# An antibody Fv against a Bacillus halotolerans tetratricopeptide repeat protein

Target sequence: MKKGLQDAFKIGKKYLIATFHMNLGIVYRSVGQYDLSIQNLMKALQVFQEEKHIFKSKTLFNLFHVLAQKGEMNKALLYFEQGSAIVLRNNDYEYQAKFKLLKGLYFPMKMFL

Starting Fv: VH: DVQLQESGPSLVKPSQTLSLTCSVTGDSIIYLSSSWIRKFPGNRLEYMGFVFPDGSKFYNPSLKSRISITRDTSKNQYYLDLNSVTTEDTATYYCANLLYGYWGQGTLVTVSA VL: DIVLTQSPATLSVTPGNSVSLSCRASQSVEDFLHWYQQKSHESPRLLIKYATTLVSGIPSRFSGSGSGTDFTLSINSVETEDFGMYFCQQLYGLLRTFGGGTKLEIK

The site on this tetratricopeptide repeat protein is helical and lies mainly between N74 and K103. Binder residues are labelled heavy or light and numbered sequentially along each chain; unlabelled residues belong to the target.

At the start, E81 forms a hydrogen bond with heavy S33 and a salt bridge with light R96. Hydrophobic binder side chains cover L77, L78, F80 and L88, while K75, R89 and K103 pair with light E30, heavy D27 and heavy D54, respectively.

All structures and binding outcomes here are computed, and none has been tested experimentally. Each variant is compared with the parent sequence, the best design up to that point.

## Heavy Y31W, heavy Y100M and light R96N

The predicted takeaway for these substitutions is that binding deteriorates sharply. The variant cannot be placed reliably on the target. In the parent, heavy Y31 lies against L88 and R89, and heavy Y100 makes no stable contact. Asparagine cannot reproduce the salt bridge from light R96 to E81, a plausible but unisolated cause.

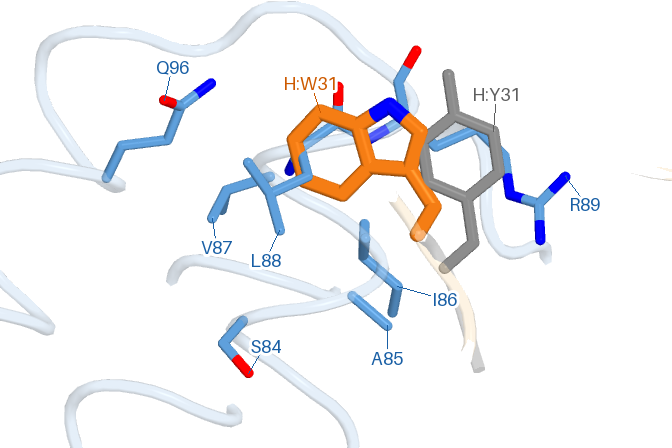
Heavy Y31W overlaid on the parent pose near L88 and R89, with the old side chain gray, the new one orange and target residues blue. Each close-up shows one of several predicted models, with close polar atoms joined by dashes; the description keeps to bonds found in a majority of the models.

## Heavy F50V, light F32N and light L94Q

Introducing this trio is predicted to lower binding. No dependable pose emerges. Heavy F50 only grazes E81 in the parent, but light F32 covers K75 and L78, and light L94 covers L77. Polar amides may suit those leucines poorly.

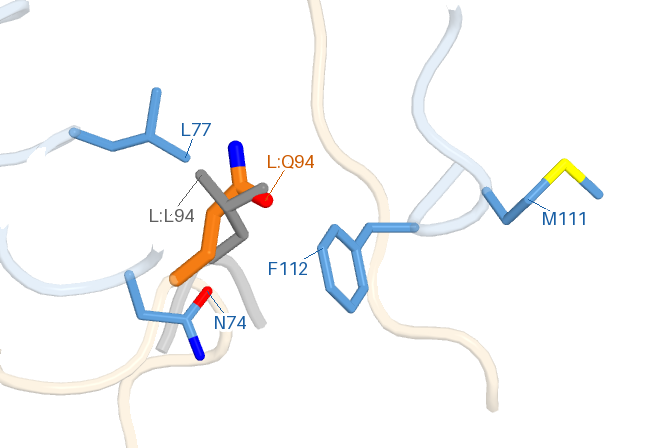
Light L94Q beside N74, L77, M111 and F112.

## Light Y92H

This variant's predicted affinity stays about level with the parent's. Both rings merely brush N74 and K75, which may explain the tolerance. Heavy Y100 gains a hydrogen bond to E51, but the substitution is not kept.

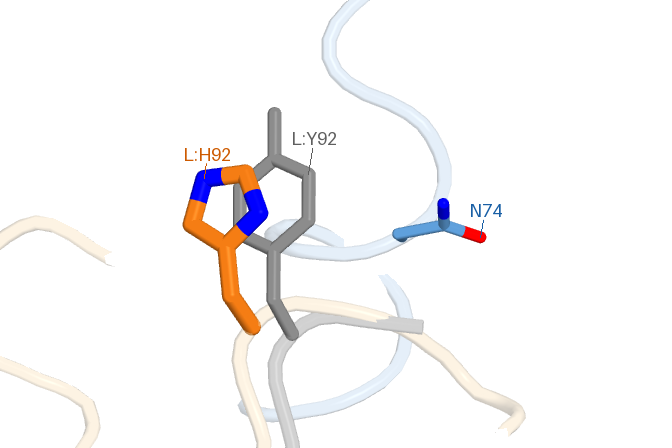
Light Y92H beside N74.

## Heavy D54F, heavy Y100N and light F32L

For this combination, modelled binding improves. At heavy 54, aspartate touches F80 and pairs with K103. Phenylalanine gives up that salt bridge but nestles among F80, S84, L88, Q96, F99 and K100. Burying a ring in this largely nonpolar pocket is the likeliest source of the gain, although it is not tested alone. Light L32 still covers K75 and L78, and heavy N100 has no lasting contact. All three substitutions enter the parent sequence.

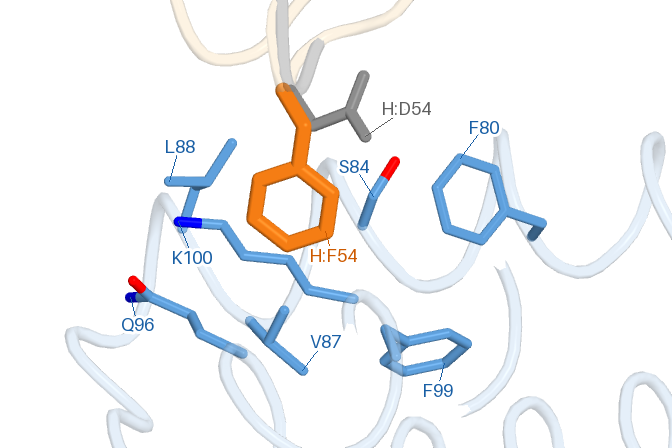
Heavy D54F among F80, S84, V87, L88, Q96, F99 and K100.

## Heavy F54D, heavy K57I and light L32F

Making these changes is expected to weaken binding. Heavy D54 recovers the K103 salt bridge but retains only F80 from the pocket. Heavy I57 loses the backbone hydrogen bond that lysine makes with L113, while light 32 keeps the same partners. The restored ion pair apparently cannot offset the losses.

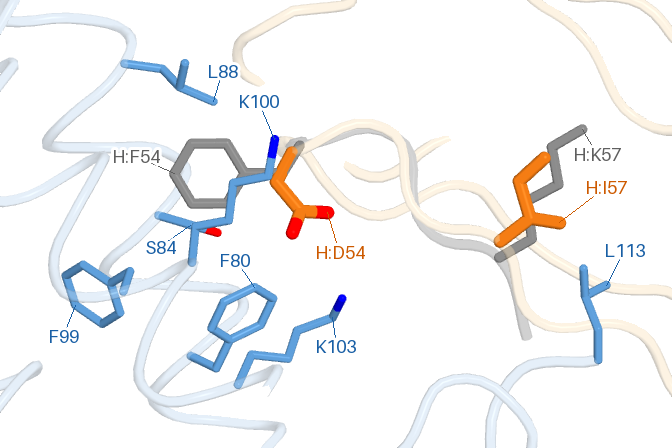
Heavy F54D and heavy K57I near F80, L88, K103 and L113.

## Heavy F50Y, heavy P53A and heavy F54G

The variant's computed affinity sinks far below the parent's, and its pose is uncertain. Glycine removes the pocket-filling ring, and alanine replaces the proline resting on S84 and A85. Both could also loosen CDR-H2. The contribution of heavy F50Y, beside E81, is unresolved.

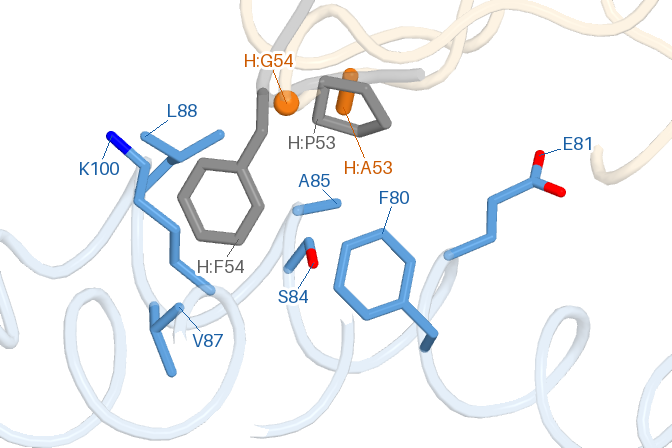
Heavy F54G and heavy P53A near F80, S84, A85 and L88.

## Heavy Y31I, heavy F52N and light Y92E

Here predicted binding falls steeply. No trustworthy pose remains to inspect. Light Y92 is peripheral in the parent, whereas heavy Y31 covers L88 and R89, and heavy F52 spans F80, E81 and F112. Losing those two aromatic surfaces is a reasonable explanation.

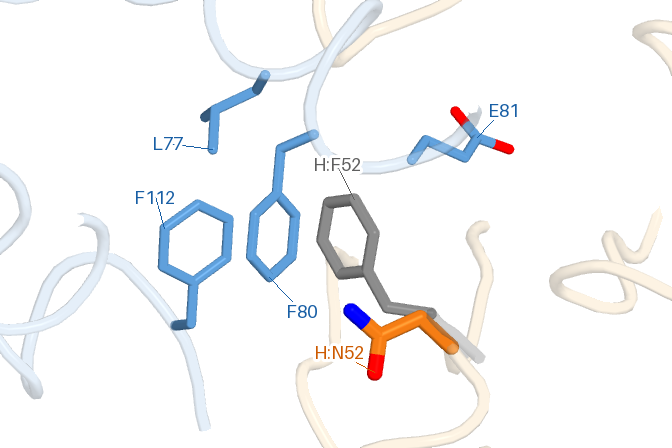
Heavy F52N overlaid on the parent pose near L77, F80, E81 and F112.

## Heavy F50K, heavy P53T and light L32Y

Introducing these substitutions leaves predicted binding essentially intact. Heavy K50 turns a glancing contact with E81 into a salt bridge. Heavy T53 hydrogen-bonds to S84 and touches L88 rather than A85, and light Y32 still covers K75 and L78. Packing is lost between heavy S33 and E81 and between heavy F52 and F112, so gains and losses may cancel. The parent stands.

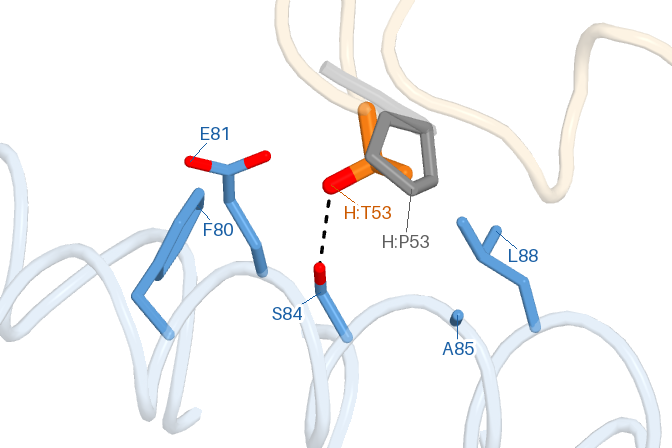
Heavy P53T near S84, A85 and L88.

## Heavy S56D

This variant's predicted affinity rises above the parent's. Serine offers K103 a hydrogen bond; aspartate lies against it and forms a salt bridge. The lysine thus regains an acidic partner while heavy F54 stays in place, which probably accounts for the gain. Heavy D56 is carried forward.

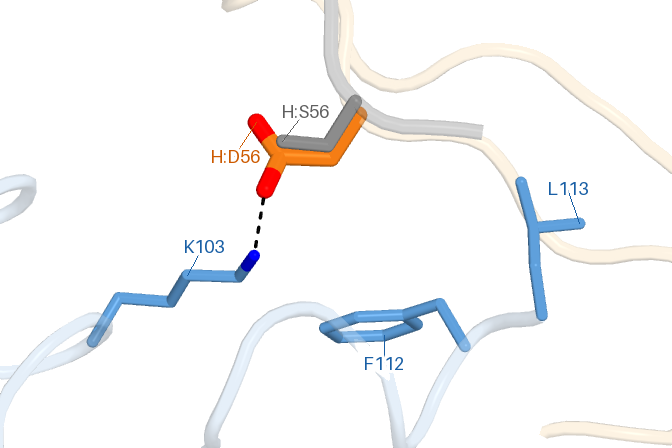
Heavy S56D beside K103, F112 and L113.

## Heavy F50L, heavy P53F and heavy D56S

The computed verdict on this set is weaker binding. Heavy S56 gives up the K103 salt bridge and rests on F112, and heavy L50 has no consistent contact. Heavy F53 adds E81 to the proline's partners, but its bulk may displace its neighbours: heavy F52 loses F80, and heavy F54 loses S84 and L88. A new salt bridge from light D31 to K75 does not rescue the variant.

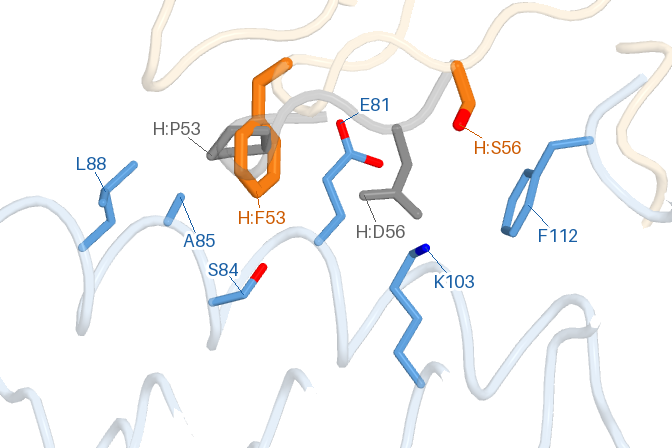
Heavy P53F and heavy D56S near E81, S84, A85 and K103.

## Heavy P53T

Introducing this substitution alone is predicted to reduce binding. Threonine keeps the A85 contact and hydrogen-bonds to S84, while heavy L99 gains Q82. These contacts do not explain the decline.

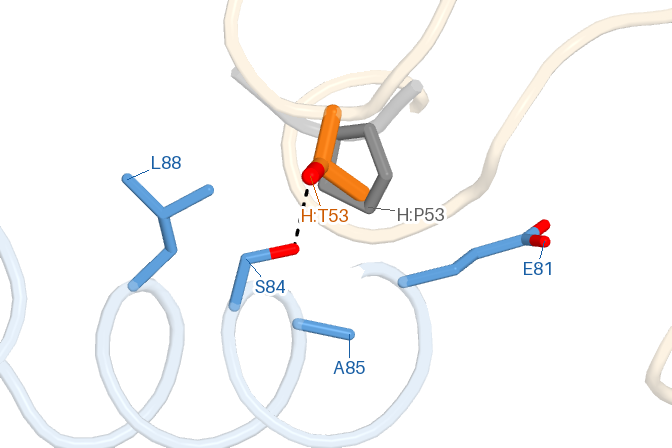
Heavy P53T beside E81, S84, A85 and L88.

## Heavy S33K, heavy K57R and heavy L99R

The variant's modelled affinity drops far below the parent's. Heavy K33 touches E81 but loses serine's hydrogen bond, and heavy R99 contacts Q82 instead of E81. Neither forms a salt bridge, suggesting that long cations fit poorly at these positions despite the nearby acid. Heavy R57 gains a backbone hydrogen bond with L113, while light L32 loses L78.

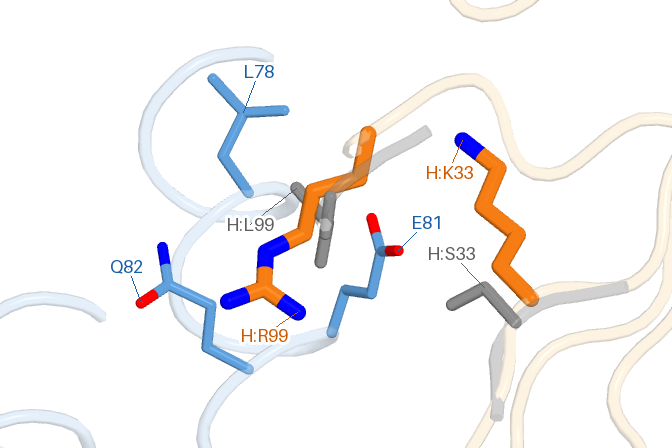
Heavy L99R and heavy S33K near L78, E81 and Q82.

## Heavy P53T, heavy F54D and light Y92N

With these substitutions, predicted binding deteriorates. Heavy D54 again trades most of the pocket, which in this parent includes V87, for a K103 salt bridge. Heavy T53 bonds to S84 but loses A85, and light 92 still only skims N74. The emptied pocket probably matters, though the threonine is also unfavorable alone.

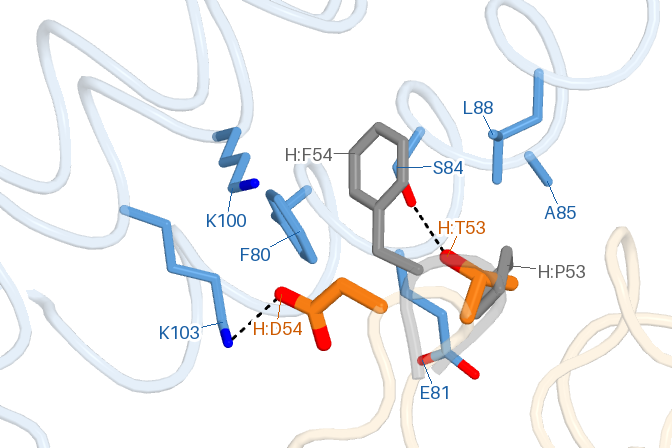
Heavy F54D and heavy P53T near F80, S84, L88 and K103.

## Heavy F50L, light L91V and light G93E

Introducing this group is expected to raise binding. Heavy L50 now sits against E81, and light E93 against N74, where the old residues make only marginal contact. Light 91 remains at the fringe of L78. Elsewhere, light Y92 gains a hydrogen bond to K75 and light E30 is no longer close to the like-charged E72, although light L32 loses L78. Several small adjustments may add up, and all three substitutions are kept.

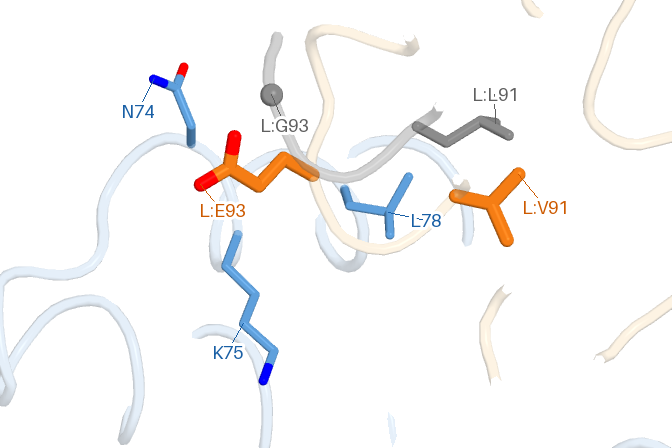
Light G93E and light L91V near N74, K75 and L78.

## Light L94D

This variant's predicted affinity falls far short of the parent's. Leucine lies against N74, L77 and E81 and makes a backbone hydrogen bond with N74. Aspartate loses that bond and makes only faint contacts. A carboxylate is probably ill suited between nonpolar L77 and acidic E81. The disturbance spreads: heavy L50 loses E81, and light Y92 loses its bond to K75.

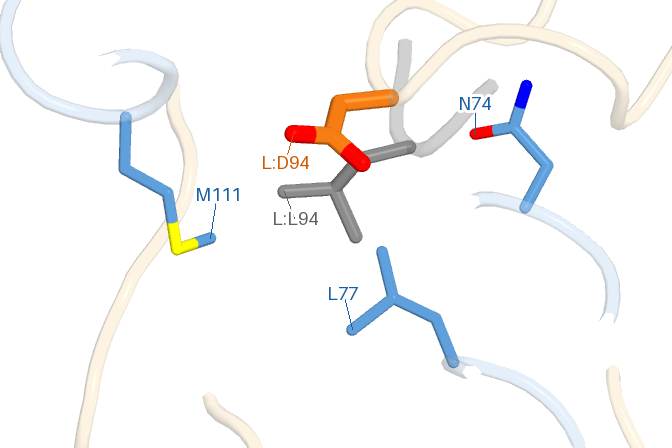
Light L94D near N74, L77 and M111, with the parent overlaid on the new pose.

## Heavy P53T, heavy L99P and light Y92D

For this trio, computed binding improves. Light D92 replaces tyrosine's hydrogen bond to K75 with a salt bridge, as light E30 loses its own. Heavy P99 keeps E81 but releases Q82. Heavy T53 hydrogen-bonds to both S84 and the backbone of A85. Since threonine alone is unfavorable in an earlier parent, either its value depends on context or the other substitutions outweigh it. All three are retained.

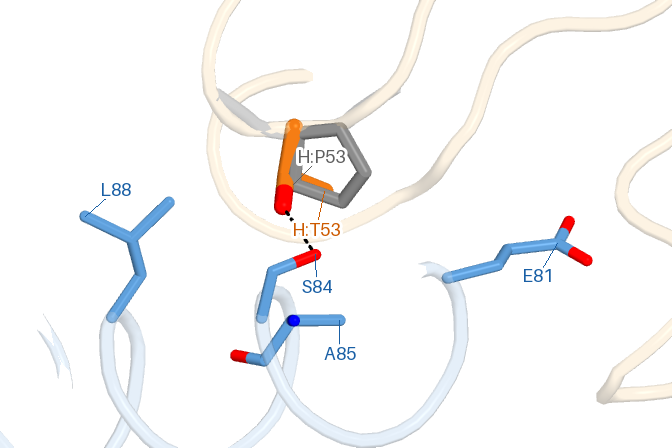
Heavy P53T near E81, S84, A85 and L88.

## The resulting design

This last variant is the best overall, with a confidently modelled interface and predicted binding far better than at the start.

Final Fv: VH: DVQLQESGPSLVKPSQTLSLTCSVTGDSIIYLSSSWIRKFPGNRLEYMGLVFTFGDKFYNPSLKSRISITRDTSKNQYYLDLNSVTTEDTATYYCANLPNGYWGQGTLVTVSA VL: DIVLTQSPATLSVTPGNSVSLSCRASQSVEDLLHWYQQKSHESPRLLIKYATTLVSGIPSRFSGSGSGTDFTLSINSVETEDFGMYFCQQVDELLRTFGGGTKLEIK

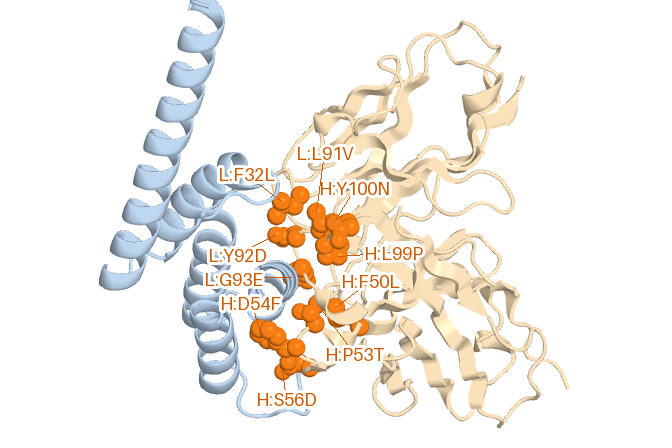
The whole final complex, with the target pale blue, the binder pale orange and side chains that differ from the start as orange spheres.

## What the target wants

The predictions favor an aromatic ring at heavy 54, in the pocket lined by F80, V87, L88 and F99, with aspartate at heavy 56 to pair with K103. They also favor a hydrophobic side chain at light 94, against L77. Single substitutions support the choices at heavy 56 and light 94; the case for heavy 54 rests on combinations.

Every improved design keeps heavy S33 and light R96 as polar partners for E81, and aromatic heavy Y31 and heavy F52 over L88 and F80. In the final model, acids at heavy 27 and light 92 meet R89 and K75. Heavy 50 and heavy 53 are context dependent.

The predictions argue against a charge in place of light L94, a small or acidic residue at heavy 54, and long cations introduced together at heavy 33 and heavy 99. Overall, they favor salt bridges that are added while the hydrophobic packing is preserved.